# Side-chain replacements in a minibinder against a DinB family protein

The starting design is a 75-residue minibinder that lays two helices against a largely helical surface of its target, a DinB family protein from Alphaproteobacteria.

Target sequence: MPNPAYCQAMARYNLWQNDNLITAANTLSEAERHKDRGAFFGSIQRTFSHLAWGDTIWFSRFADIQPPDLAIADSAQYLPEWEAYCLRRKDLDRQILAWAKEVPEAWFNGDLSWYSGAIERDVTKPKFLLVMQFFNHQTHHRGQIHAMLTAAGARPGDTDIPFMPESYAVL

Starting binder sequence: SDKDVATARRIFEHNYRAFREAYRRFVEALEDGDASDDEIEDALEDLRFDLRDFVFYYRNYLASLRRAREERAAQ

Folding the sequences together gives this model.
């Protein structure tokens, strides 16, 4: 079951992996980041945008921050420019780390209710399940981005959690 | 390209300014006779993160410069 220690480990892993993907994507041109590669959201840039949108909307349900202005159907247009993505990604990663450091164990005892635009109704689910969804959604879309980056000739870094560098593990 | 270098430069400069501000705030916390240990630790944590981001994006900017030089040399 997810607990504060789980959230802290996954928040550090999230930052490490986002840095790896930004470094790899930075070796590509703007045109290469926007090229339609047949992925679910088409391009590297659009998939990054959706990932940040997803982090923003889920985190808004945990941490009382402003949800994104755009509905899920437009999520790939949330951050259409590379500079805006990089700045937003860093703000998100720091916020997620801070939340993971402060979330009390008792917070996981219960449900979270929210309005789902995707199914157009109120939904109630256990908080631990939503935390699992939050981090799994990140890994899922990072996998799509990793595949596009390697196909484009970029070289994303290592993905294995146990070998996360100490510089990230102590954050 | 020149556009990619300019973009990487703007990101780096944003993070450089954030680092400078974090340093200023940390020094203020150290010099404030009434700042709590928690306030000083929070400012130090912010400084650590902003320094990290500054270094990360400075390296990305240097890499973009290197690629632009290599592109010109290949013409």
């Amino acid at each position: 079951m997810p607990n504060p220690a789980y959230c802290q480990a996954m928040a550090r892993y999230n930052l490490w992996q986002n840095d790896n993907l930004i470094t790899a994507a930075n070796t590509l041109s703007e045109a290469e980041r926007h090229k339609d590669r047949g992925a679910f959201f088409g391009s590297i840039q659009r998939t990054f945008s959706h990932l940040a949108w997803g982090d923003t909307i889920w985190f808004s349900r945990f941490a009382d921050i402003q949800p994104p202005d755009l509905a899920i159907a437009d999520s790939a247009q949330y951050l259409p420019e590379w500079e805006a993505y990089c700045l937003r990604r860093k703000d998100l990663d720091r916020q997620i780390l801070a939340w993971a450091k402060e979330v009390p164990e008792a917070w996981f005892n219960g449900d979270l209710s929210w309005y789902s635009g995707a199914i157009e109704r109120d939904v109630t689910k256990p908080k631990f399940l939503l935390v699992m969804q939050f981090f799994n959604h990140q890994t899922h879309h990072r996998g799509q981005i990793h595949a596009m980056l390697t196909a484009a000739g970029a070289r994303p870094g290592d993905t294995d959690i146990p070998f996360m560098p100490e510089s990230y593990a102590v954050l | 390209s020149d556009k990619d270098v300019a973009t990487a430069r703007r990101i780096f400069e944003h993070n450089y300014r954030a680092f400078r501000e974090a340093y200023r705030r940390f020094v203020e916390a150290l010099e404030d006779g009434d700042a709590s240990d928690d306030e000083i630790e929070d400012a130090l944590e912010d400084l650590r993160f902003d320094l990290r981001d500054f270094v990360f994006y400075y390296r990305n900017y240097l890499a973009s410069l290197r690629r632009a030089r290599e592109e010109r040399a290949a013409q």

The binder's first helix meets target E83, C86 and L87 through T7, R10, I11 and H14, while its N-terminal end reaches target S29 and E30. On the second helix, F49, F56 and Y57 supply aromatic contacts, D50 and D53 pair with basic target residues, and R52 pairs with target D19. Farther along, binder N60 and R67 meet target N26 and T27.

All structures and binding effects here are computed, not measured, and may be mistaken. Each round modifies the incumbent, the best design so far, and is compared with it.

## 1. Position 7

Replacing T with F at position 7 is expected to reduce affinity sharply. Binder T7, on the first helix, rests against target E83, whereas the variant cannot be placed reliably on the target. A bulky ring may not fit the space beside this acidic residue, so T7 stays.

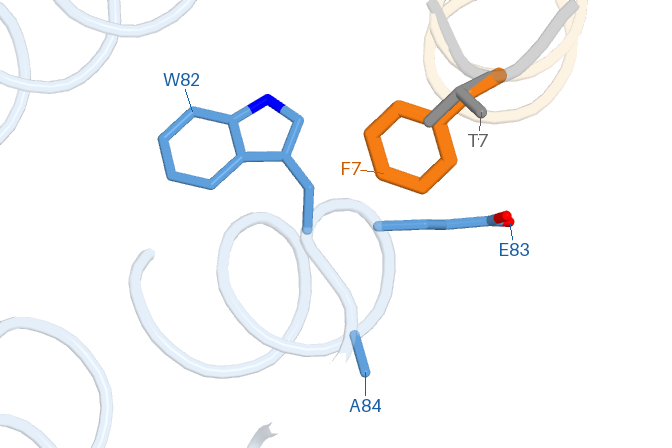
T to F at position 7, overlaid on the earlier design's pose near target W82, E83 and A84, with the old side chain gray, the new one orange and target residues blue. The close-ups each come from a single predicted structure, whose polar contacts are dashed; the text counts only contacts that most of the models share.

## 2. Positions 14 and 54

With H to R at position 14 and F to V at position 54, the design ranks lower. Binder R14 touches target L87 as H14 does, and neither residue at position 54 engages the target consistently. Binder F49 loses target L171, and binder N60 no longer nestles against target N26. The effects of the two replacements cannot be separated, and neither is kept.

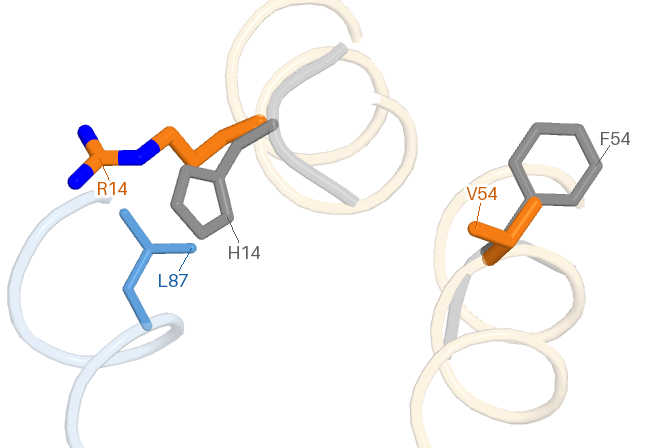
H to R at position 14 and F to V at position 54, with target L87.

## 3. Position 56

F to W at position 56 ranks far lower. Binder F56, on the second helix, lies against target D19 and I22, but the variant yields no dependable complex. Both side chains are aromatic, which suggests that the larger indole is the wrong size or shape for this site.

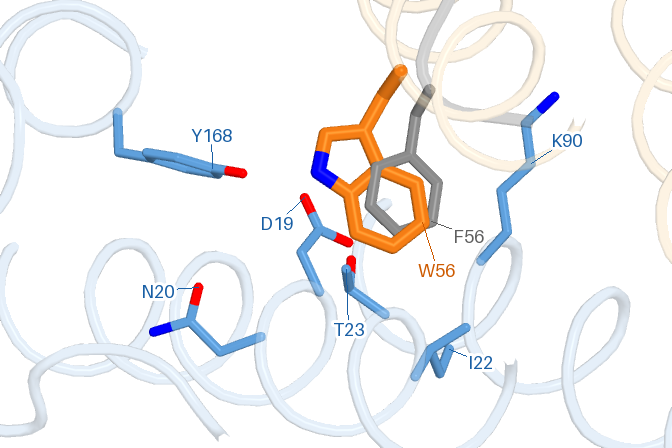
F to W at position 56, near target D19, I22, T23 and K90.

## 4. Positions 3 and 11

Combining K to R at position 3 with I to L at position 11 leaves the ranking essentially unchanged. Binder R3 keeps the positive charge but not the salt bridge to target E30. Binder L11 retains target E83 and C86 and adds L87, while binder D4 loses its hydrogen bond to the backbone of target E30. Gains and losses may be small or may cancel; the incumbent stays.

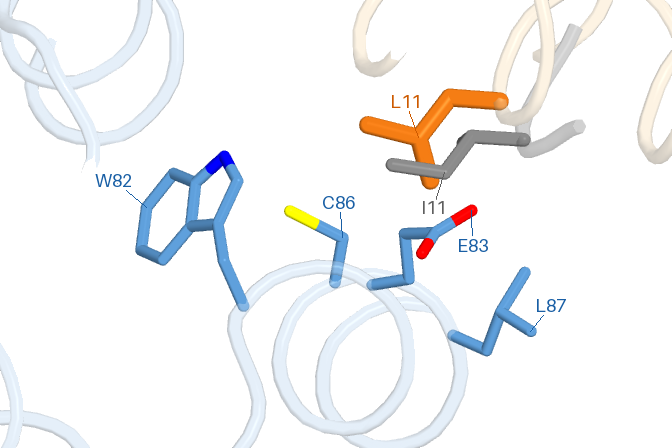
I to L at position 11, with target W82, E83, C86 and L87.

## 5. Positions 52 and 67

R to Y at position 52, together with R to Q at position 67, is expected to reduce affinity. Binder R52 touches target L15 and forms a salt bridge with D19, although it sits near the positive K90. Y52 instead lies against target L15, Y168 and L171 and hydrogen-bonds to D19 and Y168. At binder position 67, the hydrogen bond shifts from the backbone of target N26 to that of T27.

Binder D4, F49 and N60 also lose contacts, though R48 gains a hydrogen bond to the backbone of target V170. These mixed changes do not identify a cause, and both replacements are dropped.

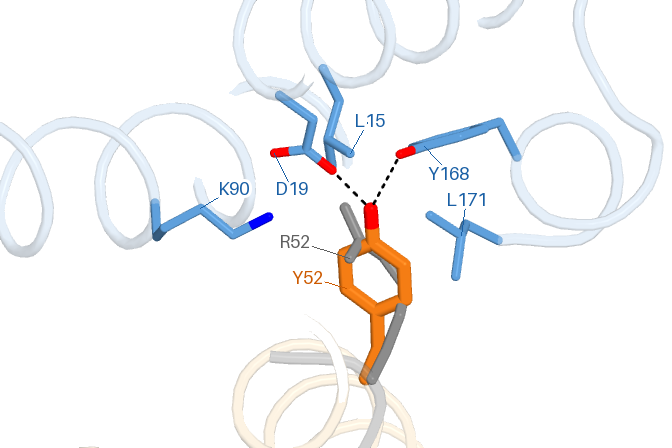
R to Y at position 52, among target L15, D19, K90, Y168 and L171.

## 6. Position 4

The variant carrying D to Y at position 4 ranks lower. Binder D4 touches target S29 and hydrogen-bonds to the backbone of E30, whereas Y4 finds no lasting partner. The salt bridge from binder K3 to target E30 also disappears. A short carboxylate probably suits this exposed backbone better than a long aromatic side chain.

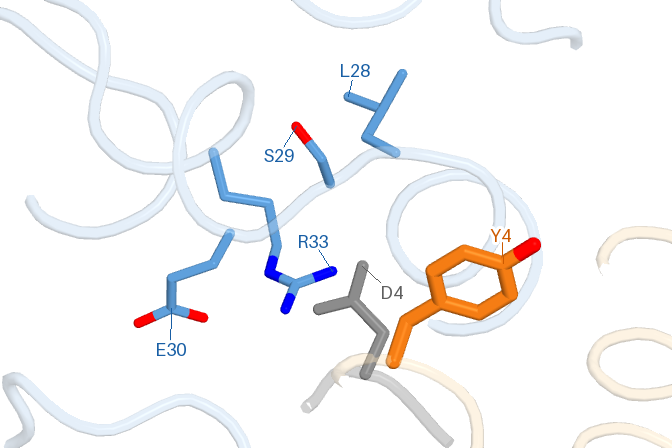
D to Y at position 4, near target L28, S29, E30 and R33.

## 7. Position 3

K to N at position 3 makes little difference to predicted affinity. The shorter, neutral binder N3 gives up the salt bridge to target E30 and forms nothing persistent in its place. That peripheral pairing apparently contributes little, and the incumbent is retained.

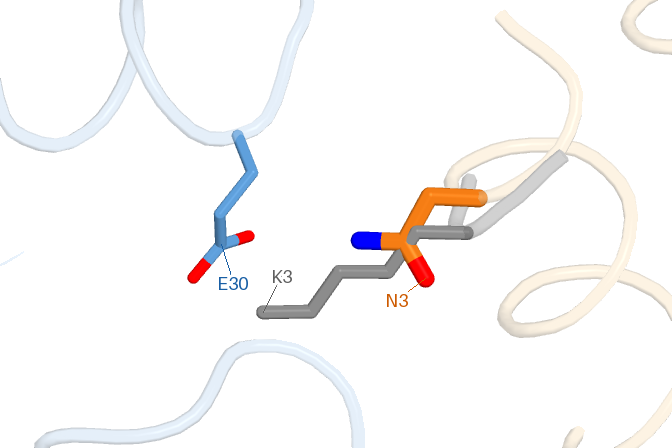
K to N at position 3, with target E30.

## 8. Positions 53 and 56

A large drop in rank follows D to A at position 53 and F to L at position 56. In the incumbent, binder D53 forms salt bridges with target K90 and R94, and binder F56 covers target D19 and I22. The variant has no trustworthy bound arrangement. Shrinking both side chains may leave the middle of the interface underfilled, but either replacement could be responsible.

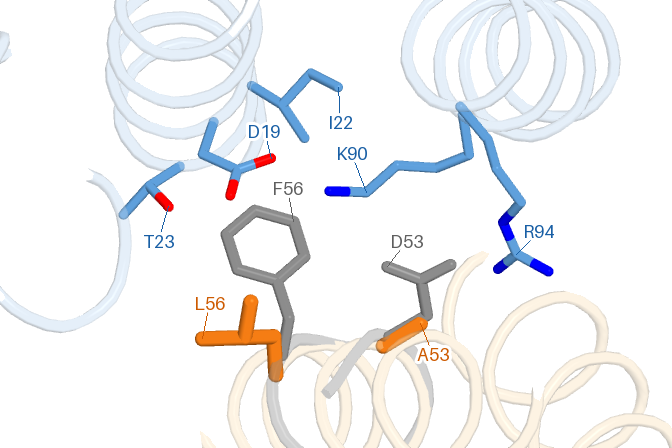
D to A at position 53 and F to L at position 56, overlaid on the earlier design's pose near target D19, I22, K90 and R94.

## 9. Position 45

E to G at position 45 is expected to enhance affinity, and the variant becomes the incumbent. Binder E45, on the second helix, forms a salt bridge with target K101 that glycine cannot make. Target R94 now pairs with binder D46 and releases D53, while binder F49 loses target L171.

The contacts do not clearly explain the gain, particularly as glycine usually destabilizes helices. Removing the side chain may let this segment settle differently against the target.

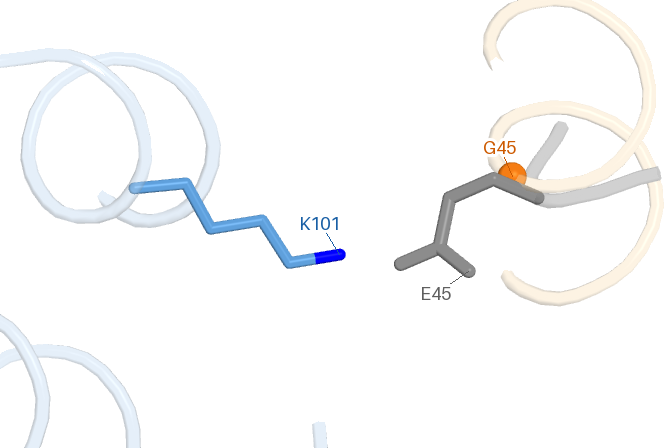
E to G at position 45, with target K101.

## 10. Position 46

After D to E at position 46, the design ranks about level with the incumbent. Binder E46 preserves the salt bridge to target R94, and its longer side chain also leans against that arginine. Either acid appears adequate here, and D46 stays.

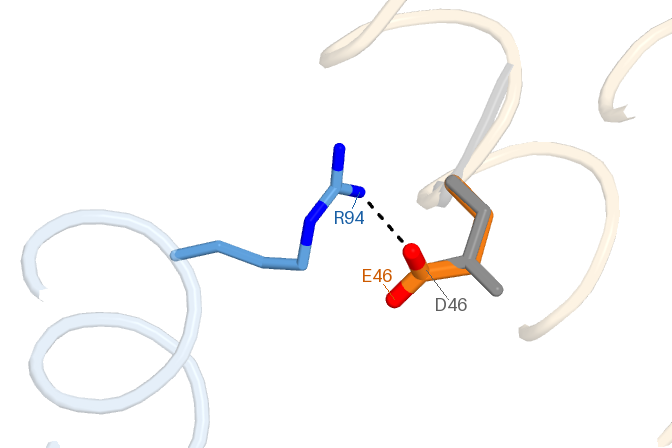
D to E at position 46, with target R94.

## 11. Positions 49 and 67

F to D at position 49 and R to D at position 67 are together expected to reduce affinity greatly. Binder F49 rests on target R94 and L97, and binder R67 touches target T27 and hydrogen-bonds to its backbone. No reliable complex emerges for the variant.

Aspartate offers neither the nonpolar surface of phenylalanine nor the reach and hydrogen-bond donors of arginine. Both losses are plausible causes, and both replacements are discarded.

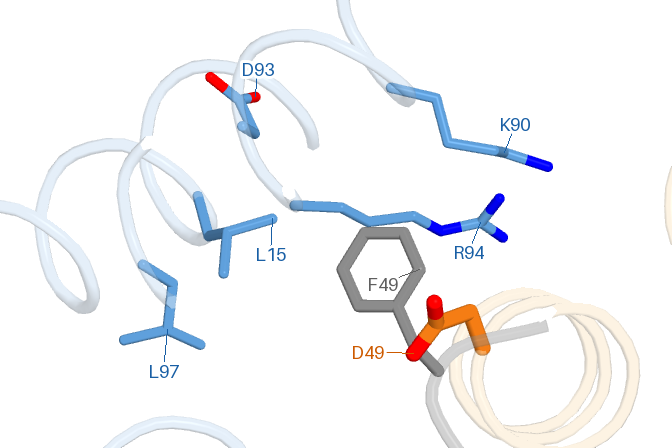
F to D at position 49, near target L15, K90, D93, R94 and L97.

## 12. Position 53

D to H at position 53 ranks far higher and is carried forward. Binder H53 still lies against target K90 but no longer forms a salt bridge with it. Meanwhile, binder F49 extends its contacts to target K90 and D93, and binder R52 gains a hydrogen bond to target Y168.

An acid is therefore not required opposite this lysine. A largely neutral ring may fit better between target L15 and K90, and may cost less to bury than a carboxylate.

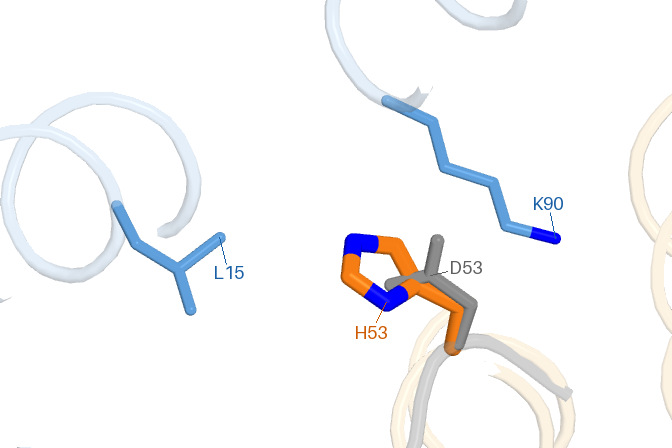
D to H at position 53, with target L15 and K90.

## 13. Position 3

Predicted affinity holds roughly steady with K to Y at position 3. Binder Y3 rests against target E30 in place of the salt bridge, and is not adopted. Together with the N3 and R3 variants, this suggests that the position tolerates varied chemistry.

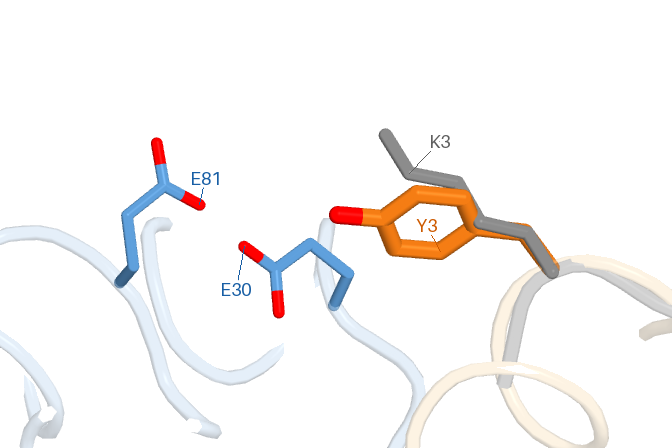
K to Y at position 3, near target E30 and E81.

## 14. Positions 52 and 60

R to F at position 52, paired with N to Q at position 60, is expected to enhance affinity, and both enter the incumbent. Binder F52 gives up the salt bridge to target D19 and the hydrogen bond to Y168, and lies against the target's C-terminal S167, Y168 and L171. The longer binder Q60 hydrogen-bonds to target T23 as well as N26. Binder R48 gains a hydrogen bond to the backbone of target V170, although D4, F49 and Y57 lose some contact and D42 approaches the similarly charged target E102.

Nonpolar contact with the C terminus and the extra reach of glutamine could both help, but neither is tested alone. The Y52 variant in round 5 ranks lower with a different accompanying replacement, so a ring here is no guarantee of improvement.

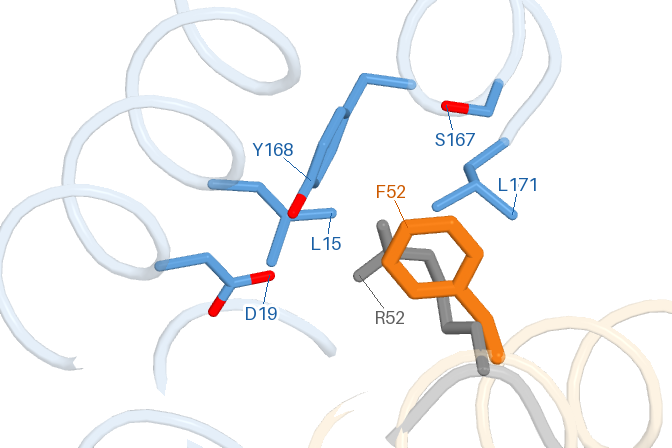
R to F at position 52, among target L15, D19, S167, Y168 and L171.

## 15. Position 50

D to E at position 50 produces no appreciable change in rank. Binder D50 bridges target K90 and R94, whereas E50 pairs only with K90, and binder D46 also loses R94. The design seems to tolerate losing these pairings, but D50 remains.

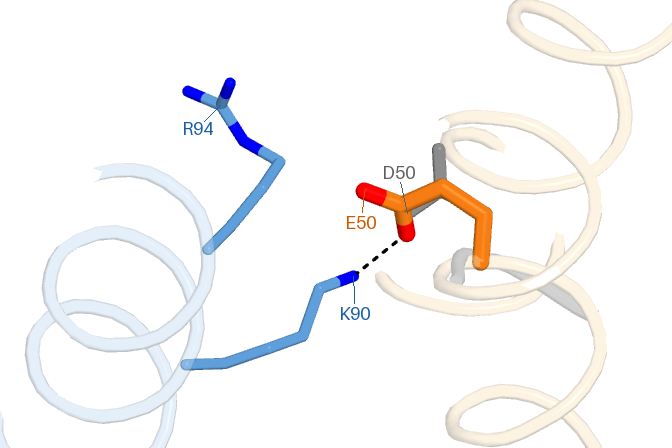
D to E at position 50, with target K90 and R94.

## 16. Positions 42 and 57

The design with D to H at position 42 and Y to W at position 57 ranks much lower. Binder H42 exchanges a potentially repulsive approach to target E102 for a hydrogen bond. Binder W57 contacts target I22 instead of C86, and binder F56 loses I22. Binder Q60 also loses its hydrogen bond to target T23, and R48 its contact with target L171. The indole may be displacing its neighbours, though this round alone cannot assign the cause.

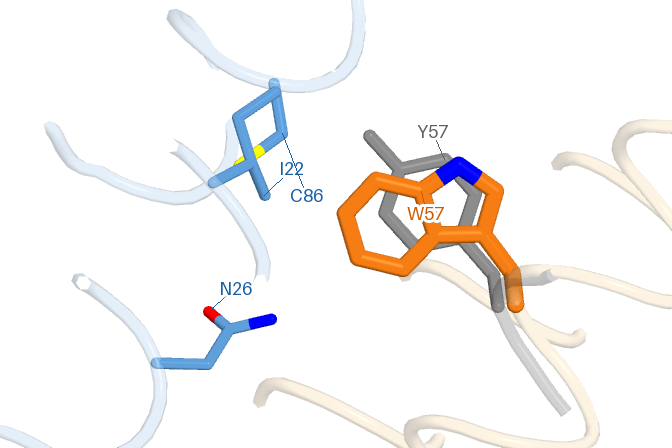
Y to W at position 57, near target I22, N26 and C86.

## 17. Position 42

On its own, D to H at position 42 ranks about the same as the incumbent and is not kept. Binder H42 only grazes target E102, so relieving the like-charge approach seems to matter little. This points to W57, alone or in combination with H42, as the source of the loss in round 16.

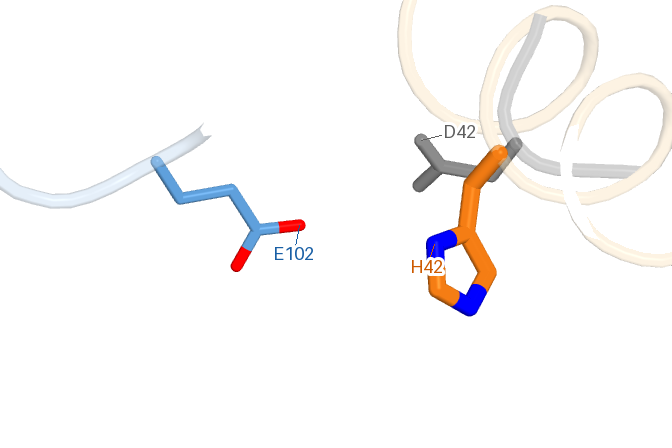
D to H at position 42, with target E102.

## Final design and interface preferences

The best design is the incumbent from round 14. It carries E to G at position 45, R to F at position 52, D to H at position 53 and N to Q at position 60. It ranks far higher than the starting design, and its interface is predicted with confidence.

Final binder sequence: SDKDVATARRIFEHNYRAFREAYRRFVEALEDGDASDDEIEDALGDLRFDLFHFVFYYRQYLASLRRAREERAAQ

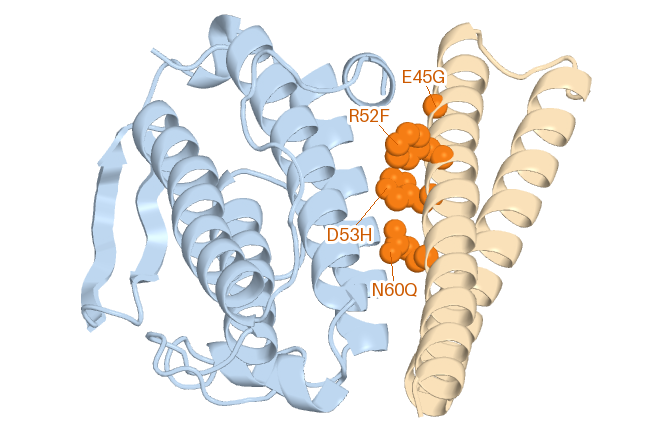
The final complex, with the target pale blue, the binder pale orange and the side chains that differ from the start as orange spheres.

The predictions favor an interface carried by ring side chains on the binder's second helix. F49 covers target L15, K90, R94 and L97, F56 meets D19 and I22, and Y57 meets C86. Histidine is strongly preferred to aspartate at position 53, where in the final model it touches target L15 and K90 and hydrogen-bonds to D19. F52 against the target's C terminus and Q60 against target T23 and N26 are favored as a pair.

Around this centre, binder R10, I11 and H14 hold the target's E83 to L87 stretch, and R67 meets target N26 and T27. Either acid serves at binder positions 46 and 50, facing the target's basic patch. Glycine is preferred to glutamate at position 45, while positions 3 and 42 appear permissive.

The predictions argue against a bulky ring at binder position 7, tyrosine at 4, and tryptophan at 56 or, less directly, 57. They also disfavor shrinking 53 and 56 together, or placing acids at both 49 and 67. Overall, they favor closely fitting side chains over additional salt bridges.